Researcher: The target is a bacterial cupin, and the binder is a nanobody. Where do they meet?

Target sequence: MKKRKTPKKPGRAARKPPPGKPSAGKKPSTSDPLLAPIEGADRRSVGGVRIDILRAGNGRIKRVVYPPGFRWSTHMKPMVGTSLCMHAHVGFLARGRIRGEYGDGCAYEFAAPRALVIEPGHDGWVVGDEPAVLIQFDAEDETARQFGLPEEHRHARA

Starting nanobody: QVQLVESGGGSVQAGGSLRLSCAASGSLSSVNALGWFRQAPGKEREGVAALLLIMGGPYYANSVKGRFTVSLDNAKNTVYLQMNSLKPEDTALYYCAAWTGENFRIGSPKGVTYWGQGTQVTVSA

Modeller: The site includes target strand residues R44 to V46, I51, I53, R60 and K62, a helical patch around M79 and V80, and loop residues such as H87 and E140. The binder's CDR2 lies against the strands, while CDR3 reaches the helix. Numbering runs sequentially along each chain, without an antibody scheme. Every structure and outcome here is a computed prediction, not a measurement.

Researcher: What does changing the binder's G to N at position 57 do?

Modeller: G57, in CDR2, grazes target H87. The predicted effect is neutral, so the starting design remains the incumbent, the best so far. N57 only brushes target M86 and H87, while packing elsewhere is partly gained and partly lost.

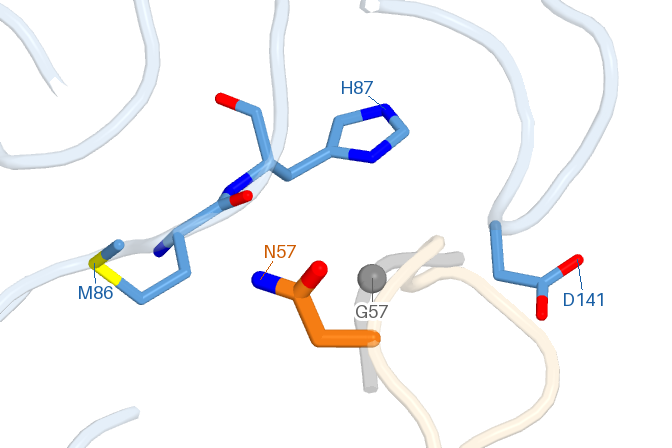
G to N at position 57 near target M86, H87 and D141, with the old side chain gray, the new orange and target residues blue. In every panel, a dashed line is a polar contact in that particular model; the text follows the consensus of the predictions, so the two can differ.

Researcher: And S to N at position 29 with F to Q at position 104?

Modeller: S29, in CDR1, lightly touches target R44, and F104, in CDR3, rests against target M79. The predicted effect is negative. No reliable pose emerges. Losing a ring that suits methionine may hurt, but neither change is isolated.

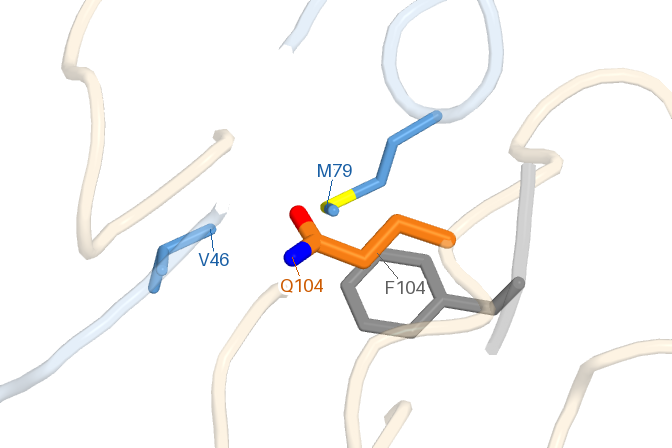
F to Q at position 104, overlaid on the earlier pose, with target V46 and M79.

Researcher: What about S to V at position 29 alone?

Modeller: Replacing that serine beside target R44 has a negative predicted effect. The variant cannot be placed confidently, so blaming the lost hydroxyl is only an inference.

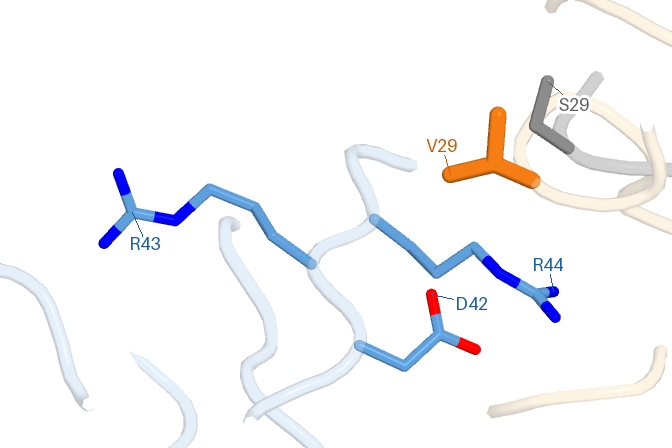
S to V at position 29, with target D42, R43 and R44.

Researcher: How does V to I at position 31 fare?

Modeller: V31, in CDR1, also skims target R44. This step is predicted to be neutral and is not kept. The I31 backbone hydrogen-bonds to that arginine, apparently to little benefit.

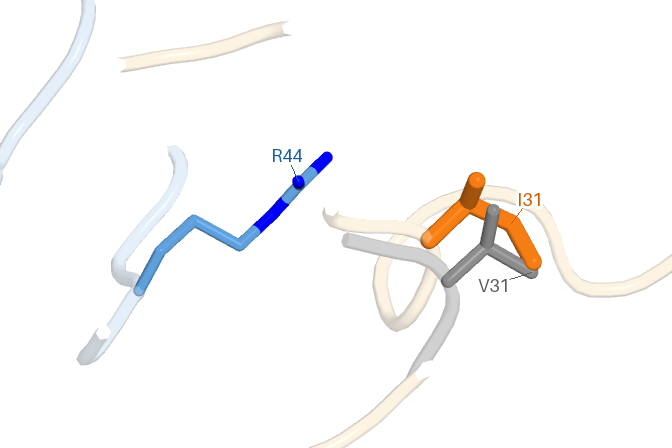
V to I at position 31, with target R44.

Researcher: And S to I at position 29?

Modeller: The incumbent's serine still just reaches target R44. The prediction is negative, with no dependable pose. As with valine, a purely hydrocarbon side chain may be unsuited to this polar spot.

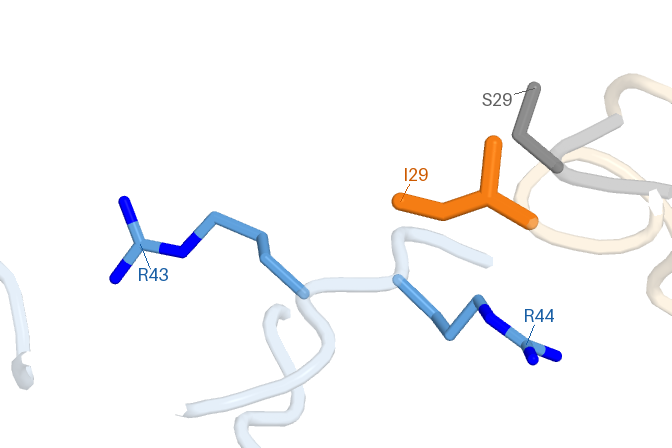
S to I at position 29, with target R43 and R44.

Researcher: What comes of I to V at position 54?

Modeller: I54, in CDR2, nestles against target R44, V46, I51 and I53, and its backbone bonds to target K62. The predicted effect is neutral, and the incumbent stays. Valine keeps all those contacts, so the extra carbon seems dispensable.

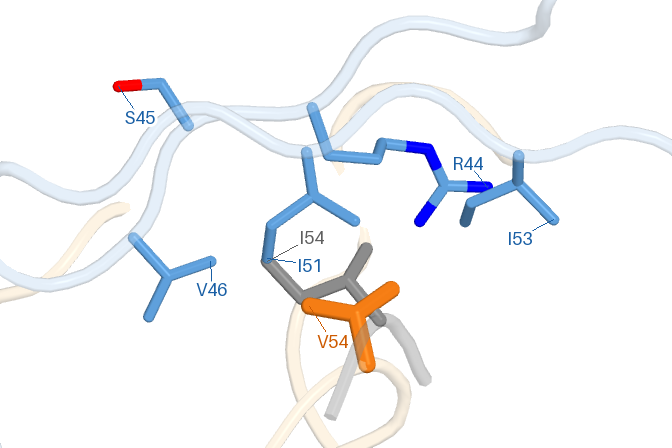
I to V at position 54, with target R44, V46, I51 and I53.

Researcher: And P to S at position 58?

Modeller: P58, in CDR2, makes no lasting target contact. The predicted effect is positive, giving a new incumbent. S58 merely brushes target T82 and M86, but binder M55 gains packing against target V46 and V49 and a backbone hydrogen bond to K62. Removing proline's rigid ring plausibly lets the loop settle better.

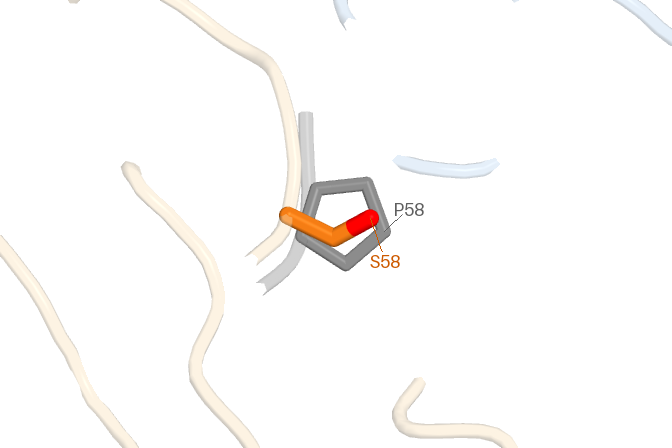
P to S at position 58, with no target residue near enough to draw.

Researcher: What about S to T at position 29 with I to V at position 54?

Modeller: In this incumbent, the S29 backbone bonds to target R44, and I54 has the same contacts as before. Together the changes have a positive predicted effect, and both carry forward. T29 keeps its bond. V54 lets go of target I53 but adds a backbone bond to target R60, while binder I106 gains packing on target M79. Threonine retains the hydroxyl that valine and isoleucine lack, which may explain its acceptance at 29. V54 alone is neutral in the earlier background, so credit remains uncertain.

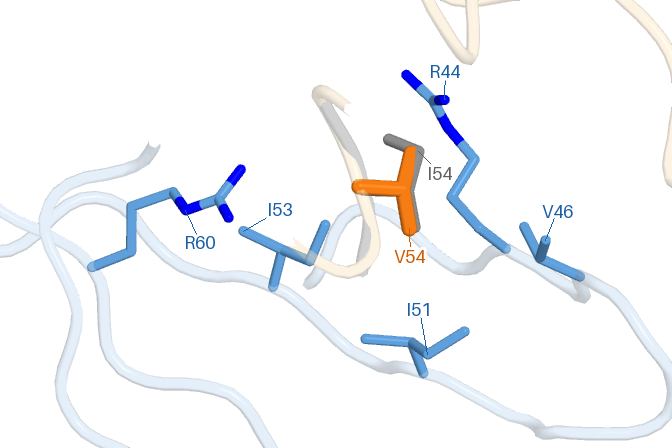
I to V at position 54, with target R44, V46, I51, I53 and R60.

Researcher: How does R to E at position 105 turn out?

Modeller: R105, in CDR3, grazes target P78 and M79. The predicted effect is negative. Glutamate grazes the same pair, but binder F104 loses target V46, and binder I106 loses its packing on M79. The charge reversal may shift the loop indirectly.

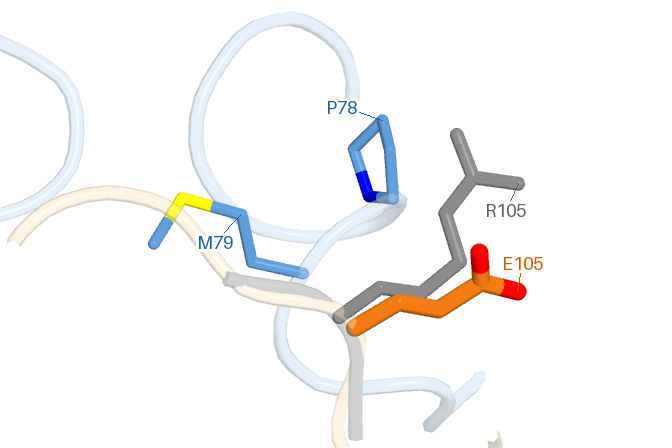
R to E at position 105, with target P78 and M79.

Researcher: And F to L at position 104 with R to V at position 105?

Modeller: F104 lies against target V46 and M79, with R105 at the edge of target P78 and M79. Here the predicted effect is strongly negative, and no trustworthy pose remains. Leucine may fail to bridge strand and helix as the ring does, though valine could share the blame.

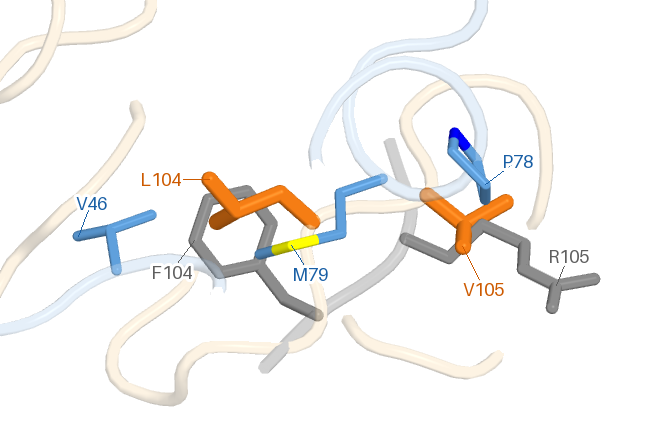
F to L at position 104 and R to V at position 105, overlaid on the earlier pose, with target V46, P78 and M79.

Researcher: What follows from L to D at position 28 with G to N at position 56?

Modeller: L28 lightly touches target R44, and G56 skims target R60, K62 and H87. The pair is negative in the predictions. D28 has no stable contact, while N56 lies against target H87 and bonds to K62 and the E140 backbone. Despite further gains in CDR3, binder V31 and N32 lose their bonds to target R44, and binder L51 leaves target D141. Those losses may outweigh the gains.

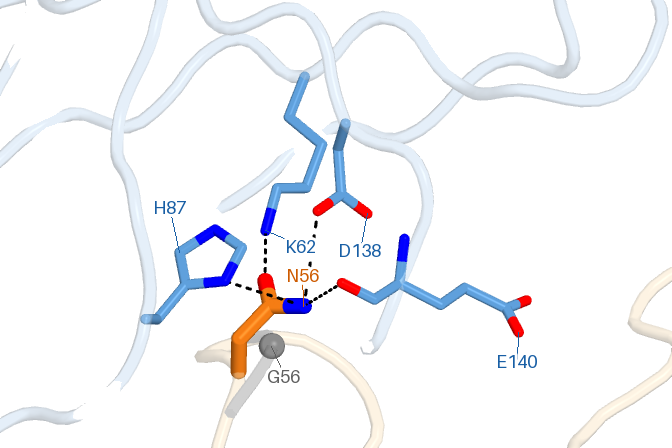
G to N at position 56, with target K62, H87, D138 and E140.

Researcher: And N to Y at position 32?

Modeller: N32, in CDR1, hydrogen-bonds to target R44. The predicted effect is positive, and this becomes the incumbent. Y32 lies against target R44 and V46 and bonds to the S45 backbone. Its ring probably covers the strand's nonpolar atoms while its hydroxyl supplies a polar link. Nearby, binder V54 gives up target V46 and its bond to R60, and binder M55 trades target V49 for V80.

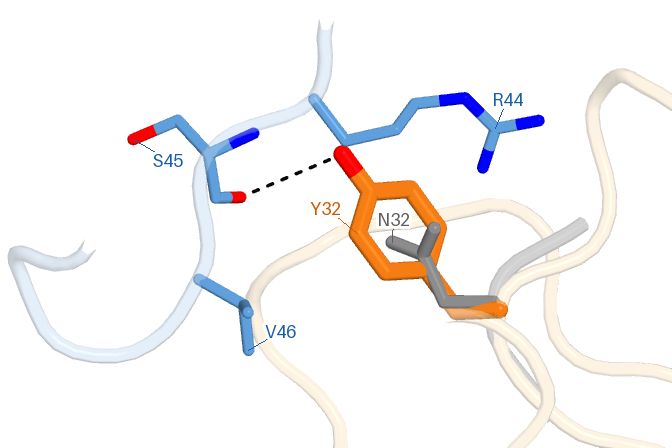
N to Y at position 32, with target R44, S45 and V46.

Researcher: What does L to G at position 28 do?

Modeller: L28 still only brushes target R44. The prediction is neutral, so leucine stays. Glycine makes no steady contact, binder T29 loses its bond to target R44, and binder M55 leaves target V80. The leucine side chain seems to contribute little.

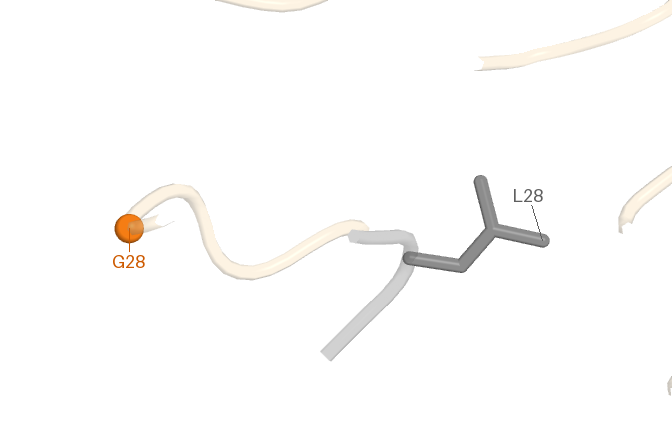
L to G at position 28, with the old binder overlaid on the new pose and no target residue near enough to draw.

Researcher: And Y to F at position 59?

Modeller: Y59, in CDR2, rests on target G81 and T82. A neutral predicted effect leaves the incumbent in place. Phenylalanine covers the same residues, suggesting that the hydroxyl is unnecessary.

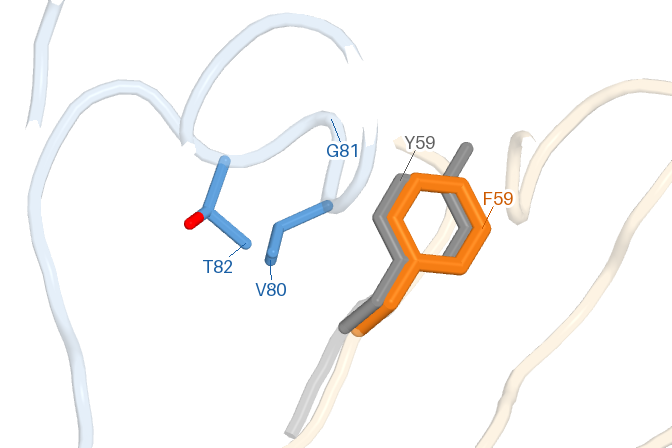
Y to F at position 59, with target V80, G81 and T82.

Researcher: How about Y to L at position 59 with F to M at position 104?

Modeller: Y59 covers target G81 and T82, and F104 spans target V46 and M79. The predicted effect is negative. L59 moves onto target V80, and M104 scarcely reaches the ring's former partners. A new backbone bond between binder G57 and target E140 does not compensate. Flat rings probably fit better, but this step cannot show which matters.

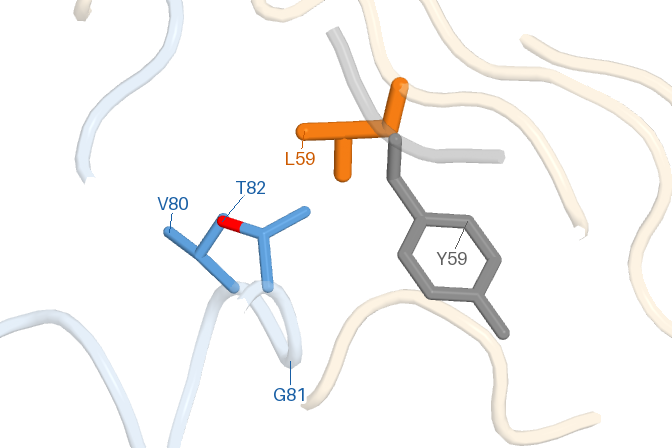
Y to L at position 59, with target V80, G81 and T82.

Researcher: What does R to E at position 105 do on this incumbent?

Modeller: R105 now hydrogen-bonds to the backbone of target P78. The predicted effect is neutral, and arginine stays. E105 only grazes target P78 and M79, but this time its neighbours keep their packing, which may explain why the same change costs less here.

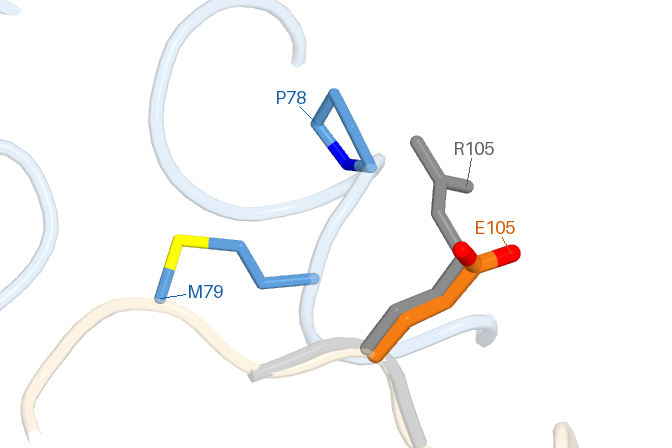
R to E at position 105, with target P78 and M79.

Researcher: Which design comes out best overall?

Modeller: The one carrying T29, Y32, V54 and S58. It is predicted to be far better than the start, though its modelled interface is only moderately confident.

Final nanobody: QVQLVESGGGSVQAGGSLRLSCAASGSLTSVYALGWFRQAPGKEREGVAALLLVMGGSYYANSVKGRFTVSLDNAKNTVYLQMNSLKPEDTALYYCAAWTGENFRIGSPKGVTYWGQGTQVTVSA

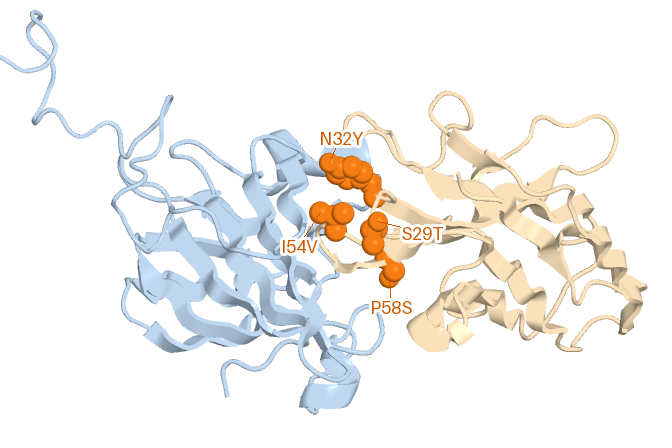
The final complex, with the target pale blue, the binder pale orange and side chains that differ from the start as orange spheres.

Researcher: So what does this target want from a binder?

Modeller: The predictions favor hydrophobic packing braced by backbone hydrogen bonds. In CDR2, valine or isoleucine at 54 and methionine at 55 cover the target strands, while the loop's backbone bonds to target R60, K62 and H87. Serine is preferred to proline at 58. Near target R44, they favor tyrosine at 32 and a small hydroxyl-bearing residue at 29. Aromatic rings appear suited to 59 and 104, and binder I106 holds target M79 and V80.

They argue against valine or isoleucine at 29, and against the combinations that remove the ring at 104 or pair D28 with N56. Glutamate at 105 is neutral at best. Extra contacts at one position are no guarantee of better predicted binding when others are lost.